A nanobody against the CheD deamidase: how changes in the binder alter its predicted binding

The surface in question is one face of a helix, bordered by nearby loops and the edge of a strand. It is mixed in character: greasy side chains sit beside acidic ones, with histidines and arginines close by. The protein is a probable chemoreceptor glutamine deamidase, CheD, from Pseudomonadaceae, an enzyme family that modifies the receptors bacteria use for chemotaxis. The binder is a nanobody, a single antibody domain that reaches its target mainly through three loops, CDR1 to CDR3. Every structure and every change in binding described here is computed; none has been measured.

Target, CheD: MKGETAGAIAATRYFDPDFQLPAVKVLPGEFYATAEDQVLVAVLGSCIAVCLFDAQRGIGGMNHFLLPDPGPGSGMASAATHHGVRIMEQLSEDLLRLGARRHQLEAKVFGAGNLPHELLRHDTTLRTVEFIHSYLDTEGITLLAEDVMGAEARKVYVFPSSGKVLVKKFKSLHNDTILQRELEYMLYLKRGEALGPYDLFEE

Starting nanobody: QVQLVETGGGLVQPGGSLRLSCTASGFTFSKSSMTWYRQAPGKQRELVAVIWARTGYTNYTDSVRGRFTISRDNTKNMVYLQMNSLKPEDTAVYYCNVVSNNSWGQGTQVTVSS

A model of the two together, with the target as the first chain:
Amino acid sequence: MKGETAGAIAATRYFDPDFQLPAVKVLPGEFYATAEDQVLVAVLGSCIAVCLFDAQRGIGGMNHFLLPDPGPGSGMASAATHHGVRIMEQLSEDLLRLGARRHQLEAKVFGAGNLPHELLRHDTTLRTVEFIHSYLDTEGITLLAEDVMGAEARKVYVFPSSGKVLVKKFKSLHNDTILQRELEYMLYLKRGEALGPYDLFEE
Amino acid sequence: QVQLVETGGGLVQPGGSLRLSCTASGFTFSKSSMTWYRQAPGKQRELVAVIWARTGYTNYTDSVRGRFTISRDNTKNMVYLQMNSLKPEDTAVYYCNVVSNNSWGQGTQVTVSS
Repeated sequence: MKGETAGAIAATRYFDPDFQLPAVKVLPGEFYATAEDQVLVAVLGSCIAVCLFDAQRGIGGMNHFLLPDPGPGSGMASAATHHGVRIMEQLSEDLLRLGARRHQLEAKVFGAGNLPHELLRHDTTLRTVEFIHSYLDTEGITLLAEDVMGAEARKVYVFPSSGKVLVKKFKSLHNDTILQRELEYMLYLKRGEALGPYDLFEE
Repeated sequence: QVQLVETGGGLVQPGGSLRLSCTASGFTFSKSSMTWYRQAPGKQRELVAVIWARTGYTNYTDSVRGRFTISRDNTKNMVYLQMNSLKPEDTAVYYCNVVSNNSWGQGTQVTVSS
């Protein structure tokens, strides 16, 4: 059951004519790692994308997630943290399988828009960003760049072979698909929390 | 358990400046990310600024970017909000908080009026 609440490997593929590259769309709750010359694409409302790169080896990837709500009771806060750790480990472990080296990994972080969501607590995006900062620091992963918060949605194009990321900001008011996909992901997270508390990793 | 005391509010003319202070206790301040929120009459409380404990980076809501600066002093357990180029729409009660805390202090009133 632990792995069932973790991220899934992104499966949506297409050819991007503007970049002349194969593309992988990374939806909420998904991740993807690659050593191939391709672009990873995510549209971020309130969710966050963590991009990890071994730039020396041209290997990189991206996830797309939020921490679940801690629920009623203090024990669920550690369950949310454990979920975040699994999401990050899924991405990093795939990068290592492709030949990336742990001490070479560097990060770029995007998203966490302050968009209205009836299912989000006021601090969900802040907790997710704080978790990411704590995780990167504990794991010794350098944060190279961050573009989080604000009132706009983001479309990110990640080029794993170079570590380059392009960010386009836009108003999400006319794109109900972003809201719907994030809502479905948040409902999925709520159901996965029924398994009980997790152990704390830190003081 | 968490205690938050906001000070430094007042009446100021448009274009003026104020510096808010927040004294915080009941948690390990130096390891905690700190925020400022504000609530105008008849509106929901909104996030204004955050200073992240681990990176020291700051983020702001769009309407205050470039005018407001959040900072902290870990030796005094204090967080600050420097507010420059104040506008009437900045009129609100301002609250500090720590990320993940659901309790609020009394706040400090900022009124920008000609």

Residues are numbered sequentially along each chain, not by an antibody scheme. In the starting model, the binder's Trp52 (CDR2) lies across the target helix, against Leu126, Val129, Glu130 and His133. Further along, Arg54 touches His133 and Ser134, hydrogen-bonds to Ser134 and forms a salt bridge with Asp137. Asn59 and the framework residue Leu47 meet Met149, while Ser33 in CDR1 hydrogen-bonds to Glu130. From CDR3, Val99 rests on Leu126, Arg127 and Glu130, and Ser100 touches Arg127.

The first round makes the mutation Trp52 to Ile in CDR2. It ranks lower, so the parent sequence stays as it is. The tryptophan spans Leu126, Val129, Glu130 and His133, whereas the isoleucine keeps only His133. Small new contacts appear elsewhere, including Tyr57 with the target's Glu146, but they don't make up the difference. A likely reason is size: isoleucine is greasy too, but too small to cover the same stretch of helix.

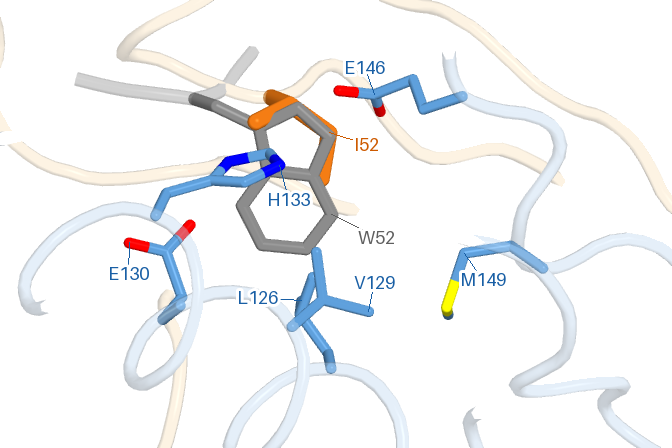
Trp52 to Ile, with the old side chain in gray, the new one in orange and target residues including Leu126, Val129, Glu130 and His133 in blue. These views use one predicted model apiece and draw its polar contacts as dashes; the text follows the consensus of the predictions, so the two can differ.

Next comes Asn59 to Leu, at the far end of CDR2. This ranks far lower, and the parent is kept. Asn59 touches the target's Met149, and a greasy leucine might seem a fair partner for it. Yet the model no longer places the binder with any confidence, so there are no new contacts to interpret, and the old ones don't explain the drop.

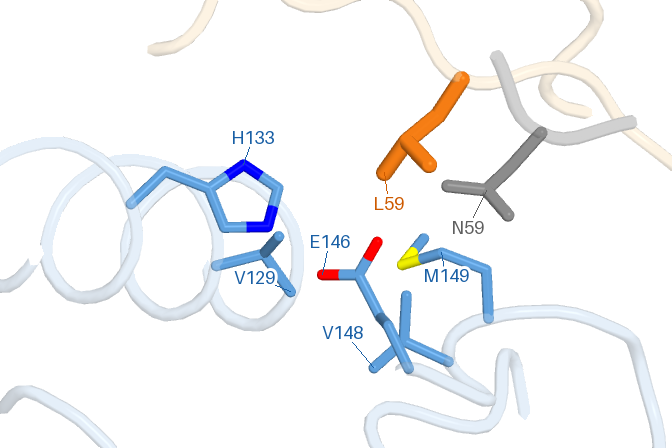
Asn59 to Leu, shown with target residues Val129, His133, Glu146, Val148 and Met149.

The third round returns to position 52 with Trp52 to Gln. It ranks far lower, and the parent is unchanged. Here too the predicted placement becomes unreliable. Glutamine is polar and has no aromatic ring, so it probably can't replace the broad greasy contact that tryptophan makes with Leu126 and Val129.

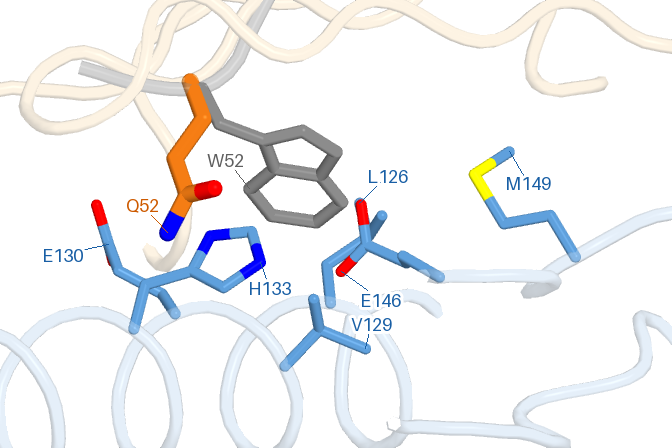
Trp52 to Gln, the variant laid onto the earlier design's pose, with target residues Leu126, Val129, Glu130 and His133.

Thr55 to Ser is a small change in CDR2, removing a single methyl group. The variant ranks lower and is not carried forward. Thr55 rests on the target's His133; the serine has no lasting contact with the target. The neighbouring Arg54 also loses its hydrogen bond to Ser134, although Tyr57 gains a contact with Glu146. The missing methyl is the plainest explanation for the lost touch on His133.

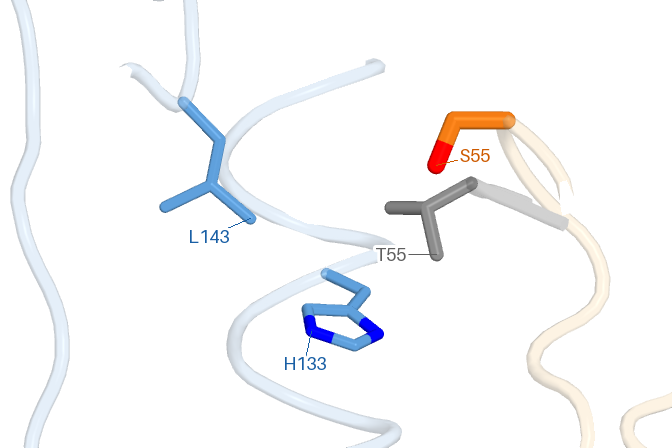
Thr55 to Ser, with target residues His133 and Leu143.

The fifth round moves to CDR3 with Asn102 to Leu. The predictions see no real difference, and the parent stays. Asn102 only grazes Arg121 and His122 on the target, and the leucine settles against Arg121 instead. One light contact at the rim replaces another, which fits the flat result.

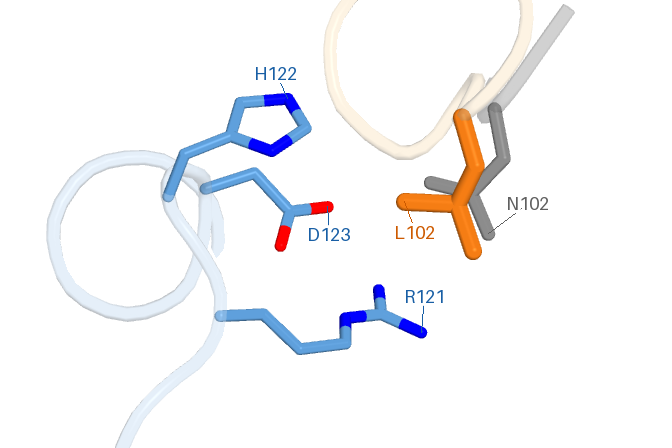
Asn102 to Leu, with target residues Arg121, His122 and Asp123.

Asn59 to Phe brings an aromatic ring to the end of CDR2. It ranks higher and becomes the new parent sequence. The phenylalanine keeps the contact with the target's Met149 and extends it to Gly150, and Tyr57 now reaches Glu146. There are losses as well: the hydrogen bond from the backbone of Ser33 to Glu130, and the one from Arg54 to Ser134. The large, flat ring probably covers this patch better than asparagine can, though that doesn't tell us why leucine fared so badly here.

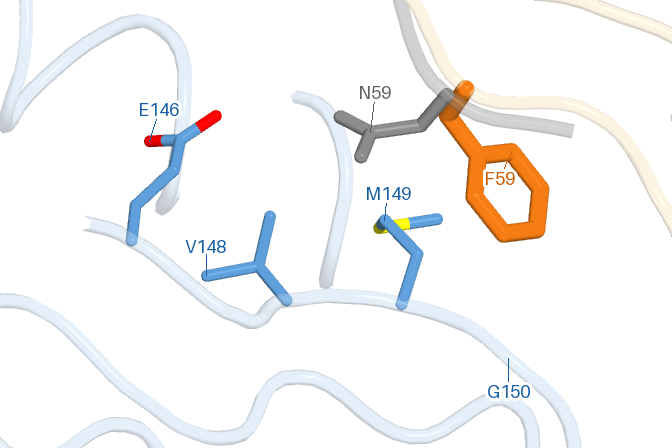
Asn59 to Phe, with target residues Glu146, Val148, Met149 and Gly150.

With Phe59 in place, Trp52 to Gln is tried again. It still ranks far lower, and the parent holds. Once more the model finds no dependable placement for the binder. The improved neighbour at 59 evidently doesn't remove the need for a large greasy side chain at 52.

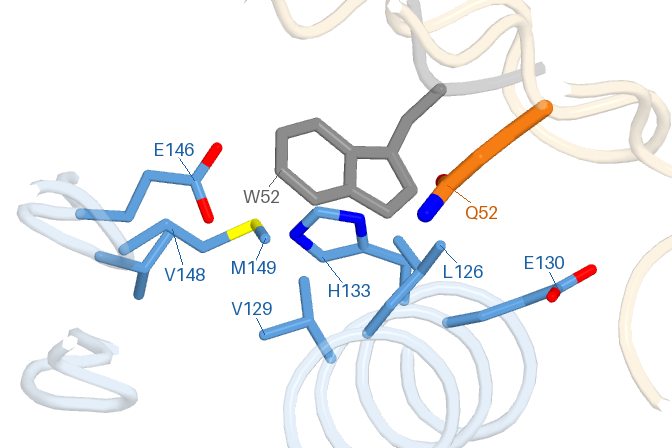
Trp52 to Gln in the Phe59 background, with target residues including Leu126, Val129, Glu130, His133 and Met149.

The mutation Ser100 to Tyr places a large aromatic side chain in CDR3. Its rank is about level with the parent, which is retained. Serine touches only Arg127 of the target; tyrosine reaches Met76, Arg127 and Glu130, and its side chain hydrogen-bonds to the backbone of Arg127. On contacts alone this should be a gain, and nothing in the modelled interface shows what cancels it.

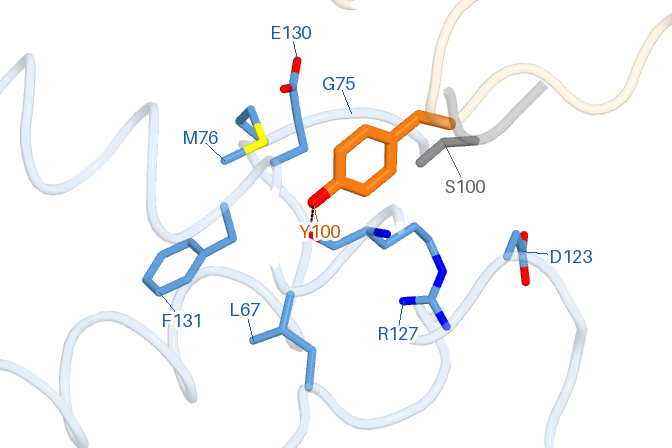
Ser100 to Tyr, with target residues including Met76, Asp123, Arg127 and Glu130.

Arg54 to Lys keeps the positive charge in CDR2. The variant ranks lower, and the parent is unchanged. Arginine lies along His133, Ser134 and Asp137. Lysine stays with His133 and forms a salt bridge with Asp137, but no longer touches Ser134. The charge is therefore preserved while some of the coverage goes, and that loss may be what counts.

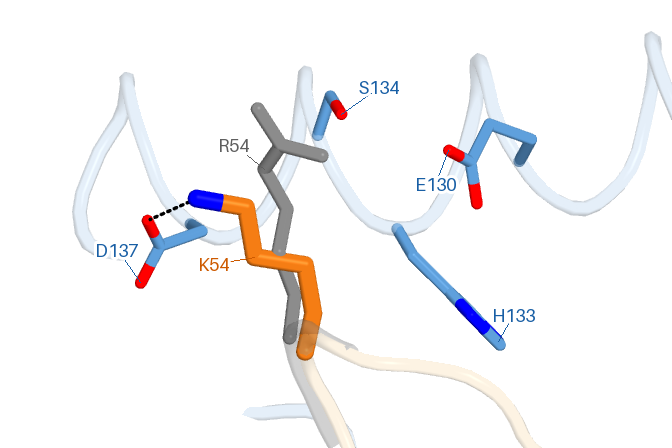
Arg54 to Lys, with target residues Glu130, His133, Ser134 and Asp137.

The tenth round is Thr35 to Ala, in CDR1. It ranks far lower and is dropped. Thr35 makes only fleeting contact with the target's Leu126, yet with alanine the model loses its confidence in how the binder sits. So slight a contact can't account for so large an effect.

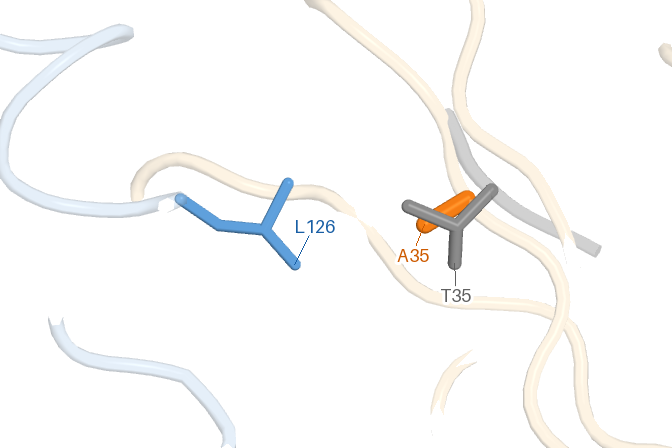
Thr35 to Ala, with target residue Leu126.

Thr35 to Asn tests a larger, polar side chain at the same place. This too ranks far lower, and the parent remains. The predicted placement is again unreliable. Since both a smaller and a larger replacement fail, threonine may matter for the shape of the binder itself, but the contacts with the target can't confirm it.

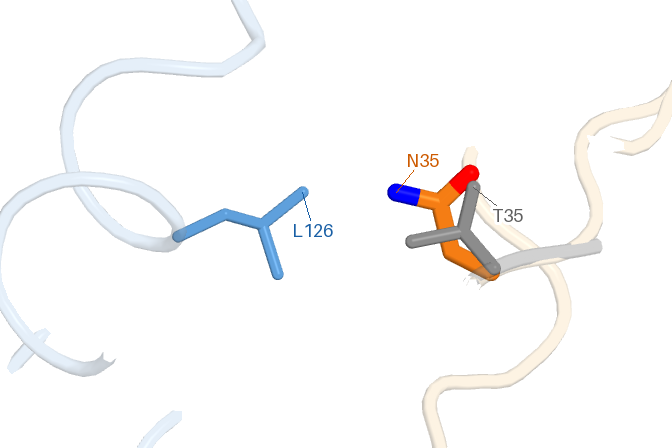
Thr35 to Asn, with target residue Leu126.

In CDR3, Val99 to Lys swaps a compact greasy side chain for a long charged one. It ranks far lower, and the parent is kept. Valine sits against Leu126 and Glu130 of the target; with lysine, no trustworthy placement emerges. Glu130 might be expected to welcome a positive charge, but lysine is probably a poor match for greasy Leu126.

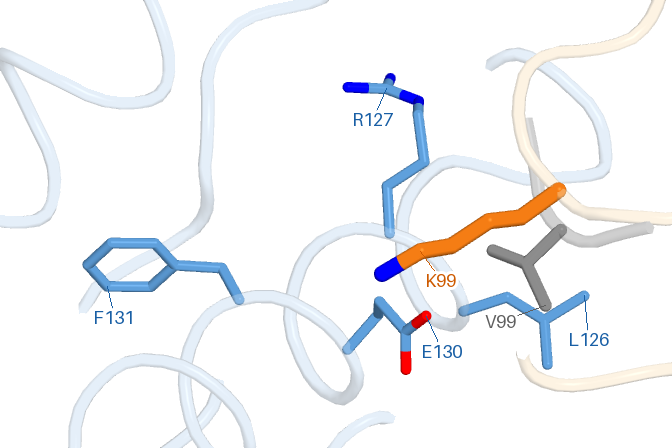
Val99 to Lys, the variant laid onto the earlier design's pose, with target residues Leu126, Arg127, Glu130 and Phe131.

Ser100 to Gly strips position 100 of its side chain. The variant ranks higher and becomes the parent. Serine's contact with Arg127 disappears, and the backbone of Gly100 instead hydrogen-bonds to the target's Asp123. Glycine is the smallest and most flexible residue, which may let the loop come close enough to make that bond.

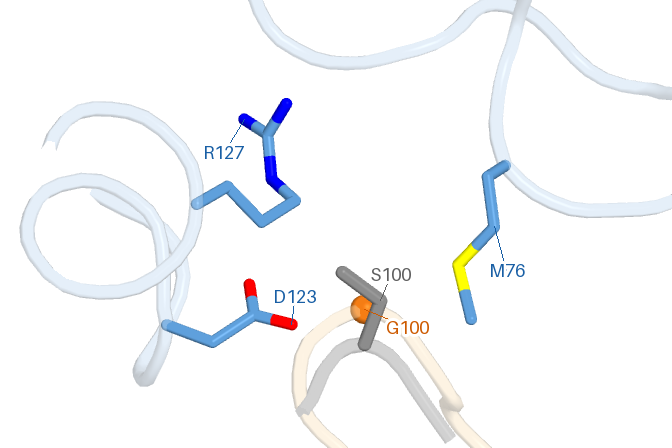
Ser100 to Gly, with target residues Met76, Asp123 and Arg127.

Arg54 to Val removes the charge that lysine had preserved. It ranks higher and is carried forward as the new parent. Arginine in this parent has both a hydrogen bond to Ser134 and a salt bridge with Asp137, and valine gives up both. It still lies against His133, Ser134 and Asp137. A compact, uncharged side chain may do better because it needn't give up bound water to settle there, though the contacts alone don't prove this.

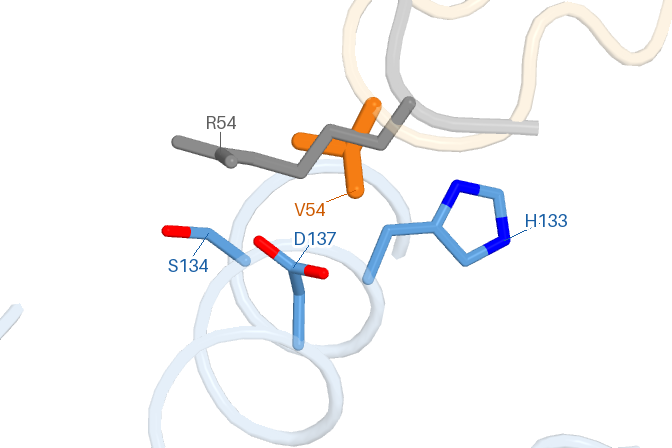
Arg54 to Val, with target residues His133, Ser134 and Asp137.

Phe59 to Thr takes the aromatic ring back out of CDR2. It ranks far lower, and the phenylalanine stays. Threonine touches Val148 and Met149 but misses Gly150. Around it, Trp52 loses Met149 and Tyr57 loses Glu146, while Leu47 and Val50 pick up Met149. The binder's Asp62 also ends up near the target's Glu152, an unfavourable pairing of like charges. Threonine is probably too small to hold this corner together.

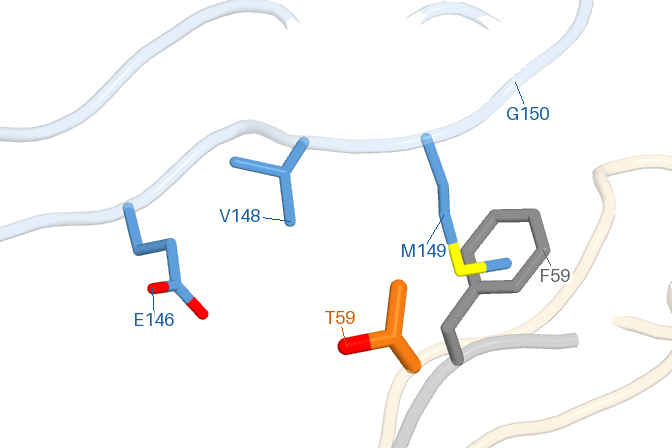
Phe59 to Thr, with target residues Glu146, Val148, Met149 and Gly150.

Val99 to Lys is repeated in the updated parent, where the valine touches Leu126, Arg127 and Glu130. The variant again ranks far lower, and the parent is unchanged. The predicted placement fails as before. Lysine's charge remains a likely liability beside Leu126, and the positively charged Arg127 is no help.

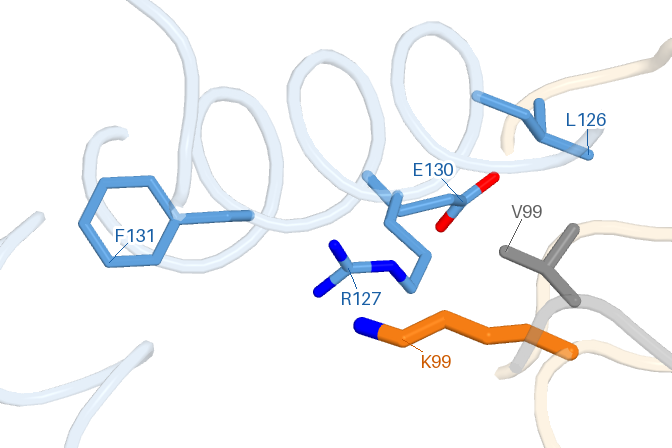
Val99 to Lys in the updated parent, with target residues Leu126, Arg127, Glu130 and Phe131.

Thr55 to His puts a larger, ring-bearing side chain into the middle of CDR2. It ranks lower and is not kept. Threonine rests on the target's His133; histidine leaves that spot and only brushes Asp137, and Tyr57 loses Glu146. The bulkier ring probably doesn't fit where the small threonine did.

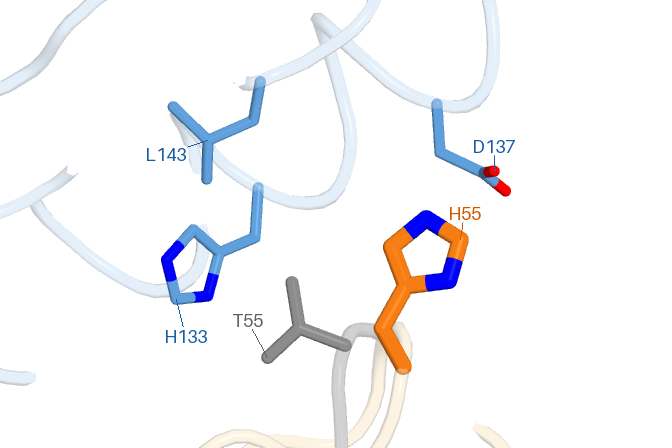
Thr55 to His, with target residues His133, Asp137 and Leu143.

Tyr57 to Phe removes only a hydroxyl group. The variant ranks about the same, and the parent is retained. Both side chains lie against the target's Glu146, so the ring seems to supply the contact and the hydroxyl to add little.

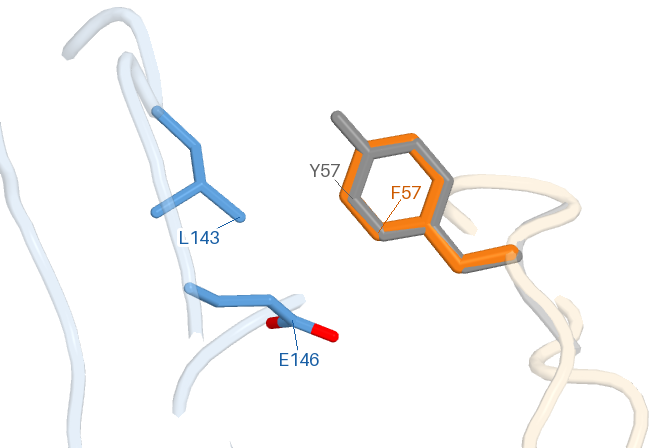
Tyr57 to Phe, with target residues Leu143 and Glu146.

The best design of the run is therefore the starting nanobody with Asn59 to Phe, Ser100 to Gly and Arg54 to Val. It ranks far higher than the start, and its interface is modelled with confidence.

Best design: QVQLVETGGGLVQPGGSLRLSCTASGFTFSKSSMTWYRQAPGKQRELVAVIWAVTGYTFYTDSVRGRFTISRDNTKNMVYLQMNSLKPEDTAVYYCNVVGNNSWGQGTQVTVSS

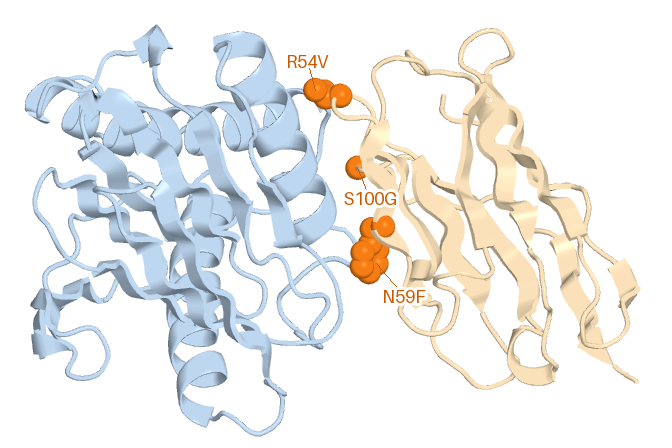
The whole final complex, with the target in pale blue, the binder in pale orange and the side chains that differ from the start as orange spheres.

What the predictions favor on this target is a broad, largely uncharged CDR2 laid along the helix. Position 52 calls for tryptophan, which covers Leu126, Val129, Glu130 and His133; isoleucine is too small and glutamine fails outright. Position 59 wants phenylalanine against Met149 and Gly150. Asparagine is weaker there, and leucine and threonine are far worse, so being greasy isn't enough. Position 54 does best with valine against His133, Ser134 and Asp137, even though the target offers an acidic partner, and lysine is worse than arginine. Position 55 should stay threonine, since both serine and histidine lose His133. At 57 an aromatic ring beside Glu146 suffices, with or without the hydroxyl.

In CDR3, position 99 suits a small greasy residue such as valine, and lysine should be avoided. Position 100 favors glycine, whose backbone reaches Asp123; a large tyrosine gains contacts there but no predicted advantage over serine. Position 102 tolerates either asparagine or leucine. In CDR1, Thr35 is best left alone, although its contacts don't say why. Ser33, which hydrogen-bonds to Glu130, was never varied, so its importance is untested. The wider lesson is that more contacts, or a salt bridge, don't guarantee a better predicted binder: on this surface, the fit of each side chain appears to matter more.